An isoleucine in a surface loop is the most distinctive residue of this site, a hydrophobic side chain among charged and polar neighbors. It belongs to our target, the low molecular weight phosphotyrosine protein phosphatase of Brachionus, and the binder is a nanobody. All the structures here are modeled, so every effect on binding is a prediction, not a measurement.

Target sequence: MTKHSVLFVCLGNICRSPMGEAILHDLATKQGVRDNWLIDSAGTGGHEAGSRIYSGAQRVLKKYGINYEHIARQITPQDFDKFDLILGFDVDNIRNLERIKPKNSKAEIKLVNFFNEKRKNKNIEDPWYPDTNQAFEAVYTDCLEACKTLLNEYK

Starting nanobody: QVQLVESGGGLAQAGGSLRLSCAASGRTDSISVMAWFRQPPGKEREFVAAGLWIIDRTYYADSVKGRFTISRDNAKNTVYLQMNSLKPEDTAVYYCAAIDIDRDSGGGKFDYWGQGTQVTVSS

Predicted structure:
């Protein structure tokens, strides 16, 4: 039975948010608790709907042994009822999520790095524009630390 | 390589049903996603539904959610789209597409595409 629900949200849902989803899914699976979790990702924009995970993000995930796929989608009002915890990657993501959150929703909106003690509440920068391995590695590193904390706190 | 062949298209009345099939052949062991897209007359191709085999999950465009169901056979070589409660707006050429986990076609595009099957829904 699902005990925890988390939605990762960035702008396009092809780089940062699928990486967060994939990393948490992988860690939860390795710890044998995957069935307790509903894990997904979405974008604040809809322009990439139907797209696969971006090649730069896939390359880093595969480097760390994570085989994952996701199909980009735009966040909907129903997501705020379905997911208890909604995580943005930067302050623009948070601002957009707060703007669209339904008035009666109890979903908590936080930064991914709220859960990363080494980079508490710092932005995870959009790797799309630099489009370098280093940019995607930085996303992976922050997401890994945050996801470890999530699993430890939400057993 | 992989070949995708769609079938099951045709004419339906509003409120009716059709079932599309997509058969995959060739080197299919690394196919991780199979999906349906459609191109309505005079419009750009749009996403309809996807089955993600690694995490056993399905996604649907909002316009078809609750009416369409994507599924597959046990051999994972054929994917289906069950289309219920059809509307004239569902009229389009429907394309099957697939992602090979070992490839990247760039720009977020799927690696393999079928030739399409016409679905026409009359009022």
């Amino acid at each position: 039975m699902t005990k925890h629900s988390v939605l990762f949200v960035c702008l396009g849902n092809i780089c940062r948010s699928p990486m967060g989803e994939a990393i948490l899914h992988d860690l939860a699976t390795k710890q044998g608790v995957r069935d307790n979790w509903l894990i997904d990702s979405a974008g604040t924009g809809g322009h990439e709907a139907g797209s696969r995970i971006y090649s730069g993000a896939q390359r880093v995930l595969k480097k760390y042994g994570i085989n994952y796929e996701h199909i980009a989608r735009q966040i909907t009002p129903q997501d705020f009822d379905k997911f208890d915890l909604i995580l943005g990657f930067d302050v623009d993501n948070i601002r957009n999520l707060e703007r669209i959150k339904p008035k009666n929703s109890k979903a908590e909106i936080k930064l991914v790095n709220f859960f990363n003690e080494k980079r508490k509440n710092k932005n995870i920068e959009d790797p799309w524009y630099p489009d370098t391995n280093q940019a995607f590695e930085a996303v992976y590193t922050d997401c890994l630390e945050a996801c470890k904390t999530l699993l430890n706190e939400y057993k | 390589q992989v070949q995708l062949v769609e079938s099951g298209g045709g004419l339906a009345q509003a409120g009716g049903s059709l079932r599309l099939s997509c058969a995959a052949s060739g080197r299919t062991d690394s196919i991780s996603v199979m999906a349906w897209f459609r191109q309505p007359p005079g419009k750009e191709r749009e996403f309809v539904a996807a089955g993600l085999w690694i995490i056993d999950r399905t996604y649907y465009a909002d316009s078809v959610k609750g009416r369409f169901t994507i599924s597959r056979d046990n051999a994972k070589n054929t994917v289906y789209l069950q289309m219920n409660s059809l509307k004239p707006e569902d009229t389009a050429v429907y394309y099957c597409a697939a992602i090979d986990i070992d490839r990247d076609s760039g720009g977020g595009k799927f690696d393999y595409w079928g030739q399409g099957t016409q679905v026409t829904v009359s009022s």

Numbering runs sequentially along each chain rather than following an antibody scheme. The isoleucine is the target's Ile71, and the nanobody surrounds it with Val33, Phe47, Leu52, Tyr59 and Phe110. Each variant puts replacements into the template, the best design so far.

What does I99L+R103K do to the starting design? It ranks far lower. In the template's CDR3, Ile99 rests against the target's Arg52, while Arg103 only grazes it. Both replacements are conservative, yet the model can no longer place the nanobody reliably, and the contacts don't reveal why.

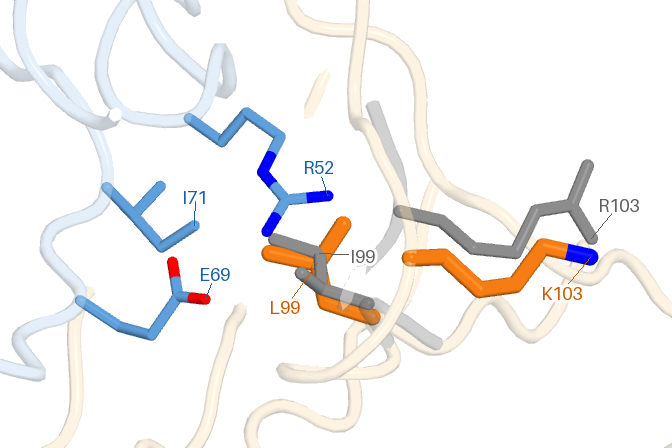
I99L+R103K near the target's Arg52, Glu69 and Ile71, with old side chains in gray, new ones in orange and target residues in blue. Each close-up shows one of several predicted models, with close polar atoms joined by dashes; the text goes by what most predictions agree on, which may be fewer bonds.

How does S32A fare in CDR1? It scores about level with the template, which stays. The nanobody's Ser32 hydrogen bonds to the target's Glu69, whereas alanine, lacking the hydroxyl, makes no lasting contact. That bond appears dispensable, perhaps because Glu69 picks up contact with the nanobody's Ile99.

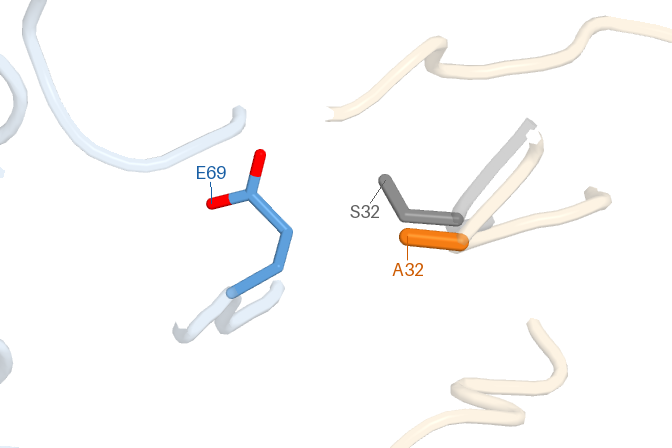
S32A beside the target's Glu69.

What about R57W+D102Y? This variant is predicted to bind far worse and finds no dependable position on the target. Arg57 in CDR2 had formed salt bridges with the target's Glu21 and Asp40 and a hydrogen bond to its Ile39 backbone, while the nanobody's Asp102 only brushed the target's Lys62. Uncharged tryptophan cannot make those salt bridges, a plausible cause, though the tyrosine may contribute.

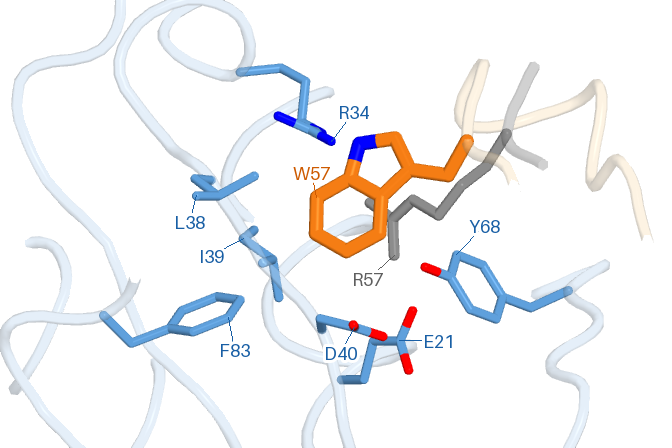
R57W among the target's Glu21, Arg34, Ile39 and Asp40.

What comes of adding one carbon with V33I? By the model, the nanobody is far less likely to bind. Val33 in CDR1 nestles against the target's Glu69 and Ile71, but with isoleucine the placement becomes uncertain. The space may be too snug for a longer side chain.

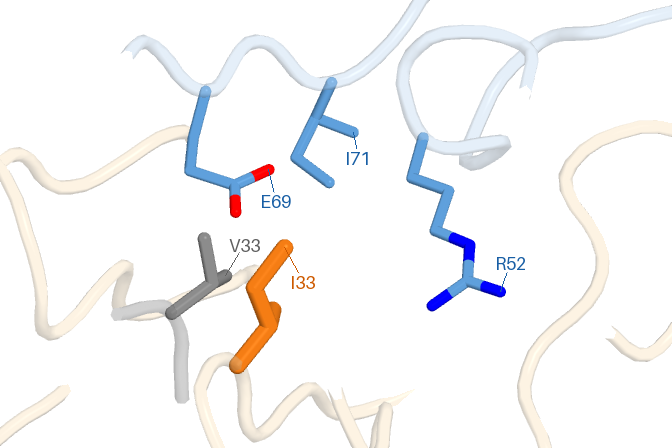
V33I near the target's Arg52, Glu69 and Ile71.

How does G108H play out in CDR3? It ranks higher and becomes the template. Glycine offered only a backbone hydrogen bond to the backbone of the target's Arg52. Histidine keeps that bond, adds another to the target's Glu48 and lies against its Ile14, Ser51, Arg52, Tyr54 and Trp128. Next door, the nanobody's Gly107 gains backbone hydrogen bonds to the target's Ser55. A polar side chain seems to fill a recess that glycine left empty.

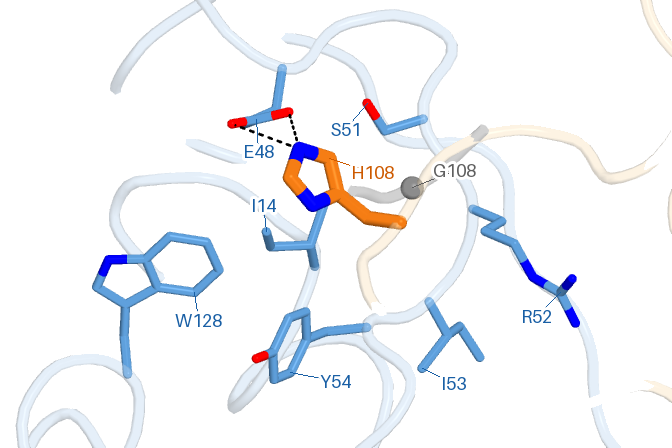
G108H among the target's Ile14, Glu48, Ser51, Arg52, Tyr54 and Trp128.

Where does R57K+D100W land? It scores far below the template, with no trustworthy model of the complex. Lysine retains the charge of the nanobody's Arg57, but lacks the broad guanidinium group that suits bridging the target's Glu21 and Asp40. Tryptophan adds bulk in CDR3 where Asp100 hardly met the target's Arg52. Either could be responsible.

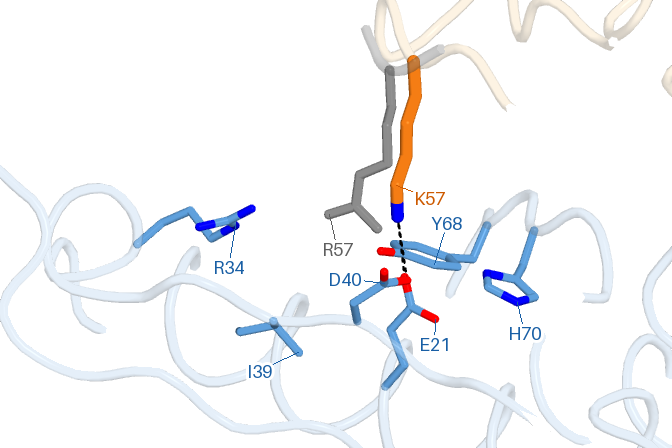
R57K near the target's Glu21, Ile39 and Asp40.

What happens with L52I+G107T? The pair is predicted to bind better, and both replacements join the template. The nanobody's Ile52 covers the target's Glu69, His70 and Ile71 as leucine did, and its Thr107 preserves glycine's backbone bonds to the target's Ser55. Nearby, the nanobody's Ser32 and Ile54 settle against Glu69, while its Ile55 leaves the target's His25. Both new residues are beta-branched and might steady their loops, but neither can be credited alone.

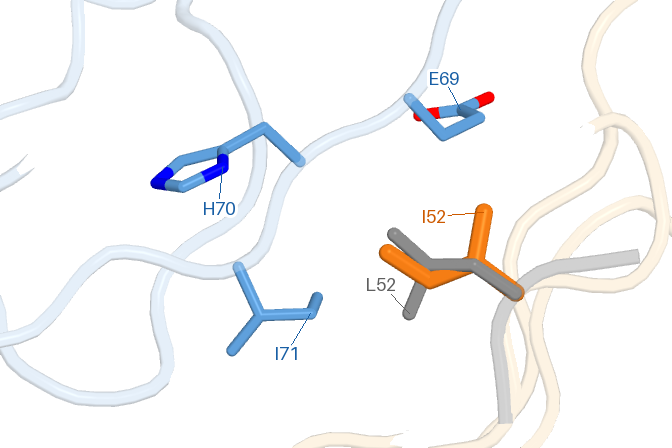
L52I beside the target's Glu69, His70 and Ile71.

And R57H+T107E? This one ranks far lower. The nanobody's His57 makes neither of arginine's salt bridges and scarcely reaches the target's Ile39. Its Glu107 keeps the backbone bonds to the target's Ser55 and adds contact with Tyr54, but its Ser32 and Gly106 lose their hydrogen bonds. The missing salt bridges are a likely cost, although the new negative charge may matter too.

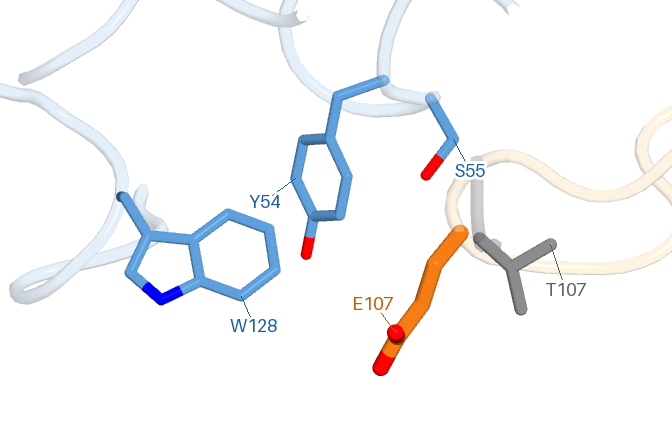
T107E near the target's Tyr54, Ser55 and Trp128.

What does the model make of Y59W+D111N? It finds the variant far less likely to bind and cannot settle on a complex. Tyr59 in CDR2 hydrogen bonded to the target's Asp40 and His70 and leaned on Ile71, while Asp111 in CDR3 formed a salt bridge with the target's Arg52. Losing the hydroxyl, enlarging the ring or removing the charge could each hurt.

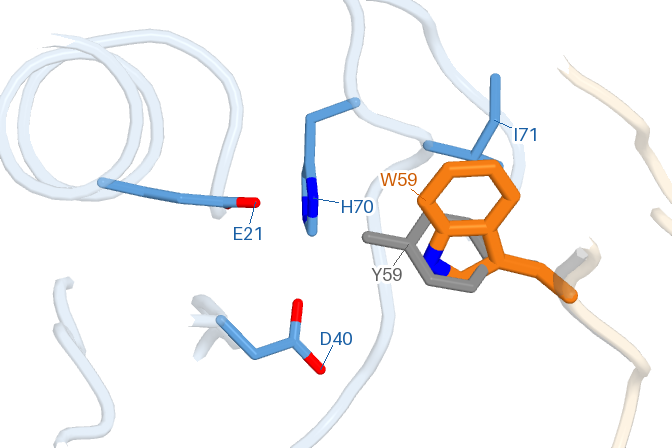
Y59W, with the variant laid onto the earlier design's pose, near the target's Glu21, Asp40, His70 and Ile71.

How does D100Y+D104A compare? It scores far below the template, and its position on the target is unresolved. The nanobody's Asp100 was marginal to the interface, but its Asp104 had a salt bridge with the target's Arg59, which alanine cannot form. That loss may explain the result, or a large aromatic at position 100 may disturb CDR3.

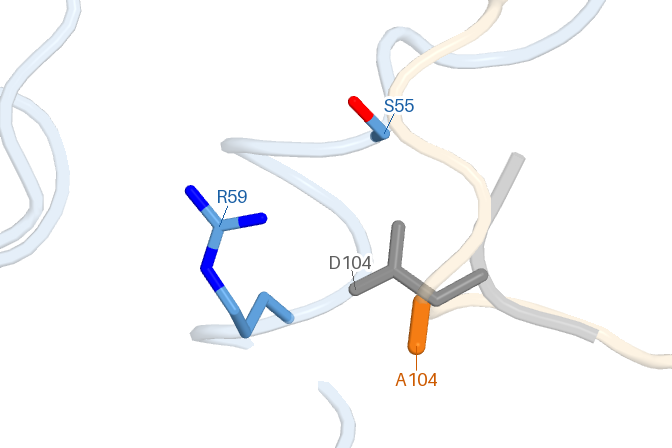
D104A beside the target's Ser55 and Arg59.

What changes with R103V? The variant ranks about the same, so the template stands. The nanobody's Arg103 only skimmed the target's Arg52 and Lys62, and valine likewise stays at the fringe. This position seems to need neither length nor charge.

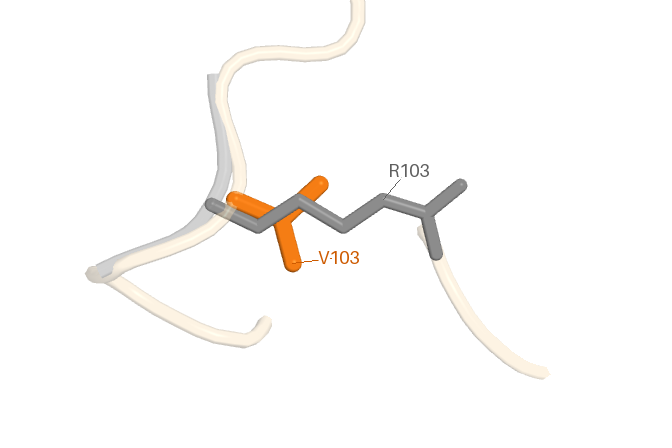
R103V, with no target residue close enough to be drawn.

What is the effect of I54S+H108N? By the model, this variant is more likely to bind, and it takes over as the template. Ser54 in CDR2 gives up isoleucine's contacts with the target's Tyr68 and Glu69. The nanobody's Asn108 loses histidine's touch on the target's Trp128, but keeps the other partners and adds a hydrogen bond to Ser51. The nanobody's Tyr59 also trades its bond to the target's Asp40 for one to the Ile71 backbone. A compact amide may suit the polar recess, though the serine could share the credit.

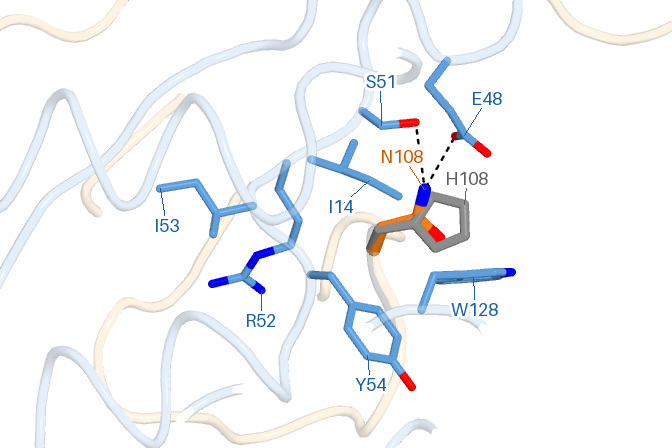
H108N among the target's Ile14, Glu48, Ser51, Arg52, Tyr54 and Trp128.

What does R57S do on its own? It scores below the template. Serine makes no stable contact, so the salt bridges to the target's Glu21 and Asp40 and the bond to its Ile39 disappear. The nanobody's Tyr59 also lets go of the target's Ile71 backbone. This isolates a contribution from arginine. The drop is milder than in the paired variants at this position, so their larger side chains or second replacements probably carried further costs.

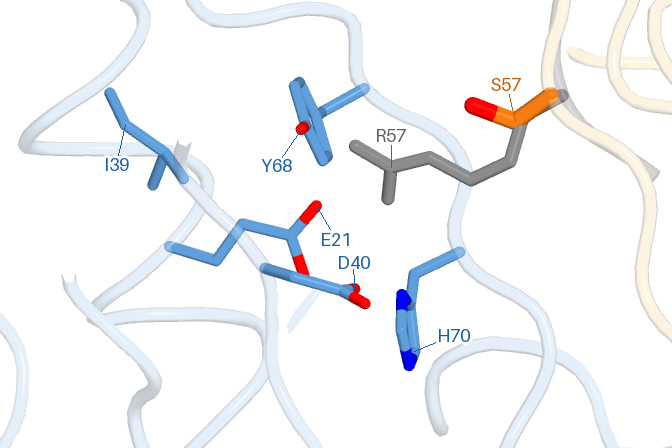
R57S near the target's Glu21, Ile39 and Asp40.

How does N108H+F110Y turn out? It is predicted to bind worse. The nanobody's His108 regains the target's Trp128 but loses the hydrogen bond to Ser51. Its Tyr110 leaves the target's Ile71, where phenylalanine sat, for Gly50 and Ser51, bonding to the Gly50 backbone. That polar contact may be poor compensation for the hydrophobic one, but the two effects cannot be separated.

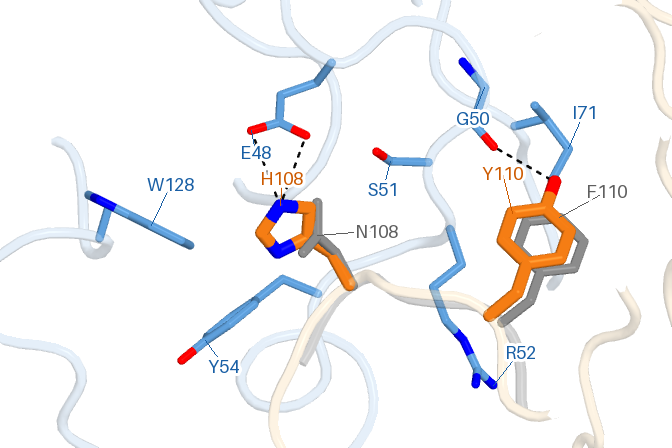
N108H+F110Y near the target's Glu48, Gly50, Ser51, Ile71 and Trp128.

Where does I99P+D104S stand? It ranks far lower, with no reliable docked arrangement. The nanobody's Ile99 had lain against the target's Arg52, and its Asp104 had bonded to the target's Ser55 and paired with Arg59. Proline may distort the base of CDR3, while serine has no charge to offer Arg59.

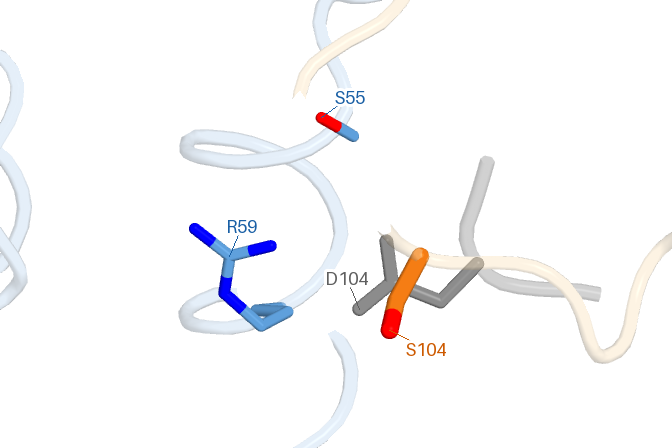
D104S beside the target's Ser55 and Arg59.

What follows from G106P+F110L? The variant scores far below the template. The nanobody's Pro106 retains glycine's backbone bond to the target's Ser55, but the nearby salt bridge from Asp104 to the target's Arg59 is lost. Its Leu110 no longer contacts the target's Ile71 and only brushes Gly50, Ser51 and Arg52. A strained loop, a missing ring or both could account for the fall.

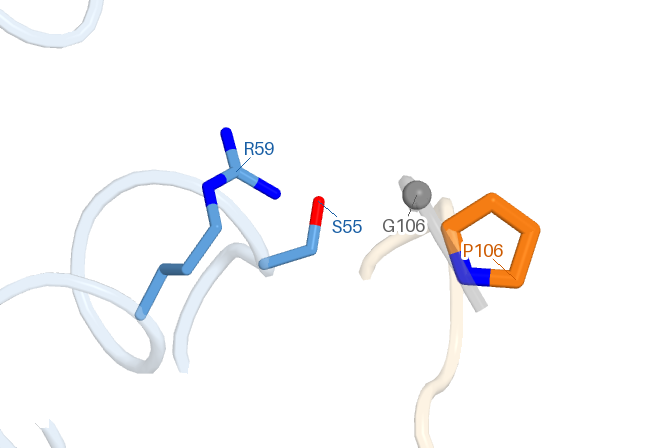
G106P near the target's Ser55 and Arg59.

The best design overall carries L52I+I54S+G107T+G108N. It ranks far higher than the start, and its interface is predicted with confidence.

Final nanobody: QVQLVESGGGLAQAGGSLRLSCAASGRTDSISVMAWFRQPPGKEREFVAAGIWSIDRTYYADSVKGRFTISRDNAKNTVYLQMNSLKPEDTAVYYCAAIDIDRDSGTNKFDYWGQGTQVTVSS

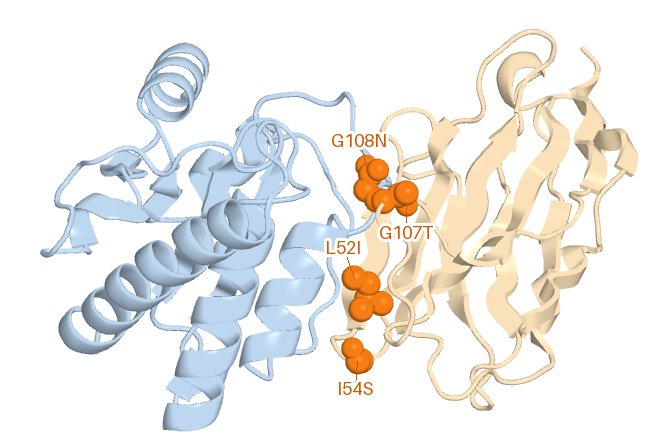
The whole final complex, with the target in pale blue, the nanobody in pale orange and side chains that differ from the start as orange spheres.

For this target, the predictions favor a close hydrophobic fit around its Ile71, supplied by the nanobody's Val33, Phe47, Ile52, Tyr59 and Phe110. They favor arginine at position 57 for the target's Glu21 and Asp40, and a polar side chain at 108, asparagine in the best design, for the recess by its Glu48 and Ser51. The backbone of nanobody residues 106 to 108 holds the target's Ser55 and Arg52. Its Asp104 and Asp111, facing the target's Arg59 and Arg52, look worth keeping along with Ile99, though each was only replaced as part of a pair.

Nanobody positions 32 and 103 appear tolerant, and 54 needs no hydrophobic contact. The predictions argue against enlarging Val33 or replacing Arg57 and, less directly, against altering Tyr59 or Phe110, putting bulky aromatics at 100 or 102, or introducing proline into CDR3.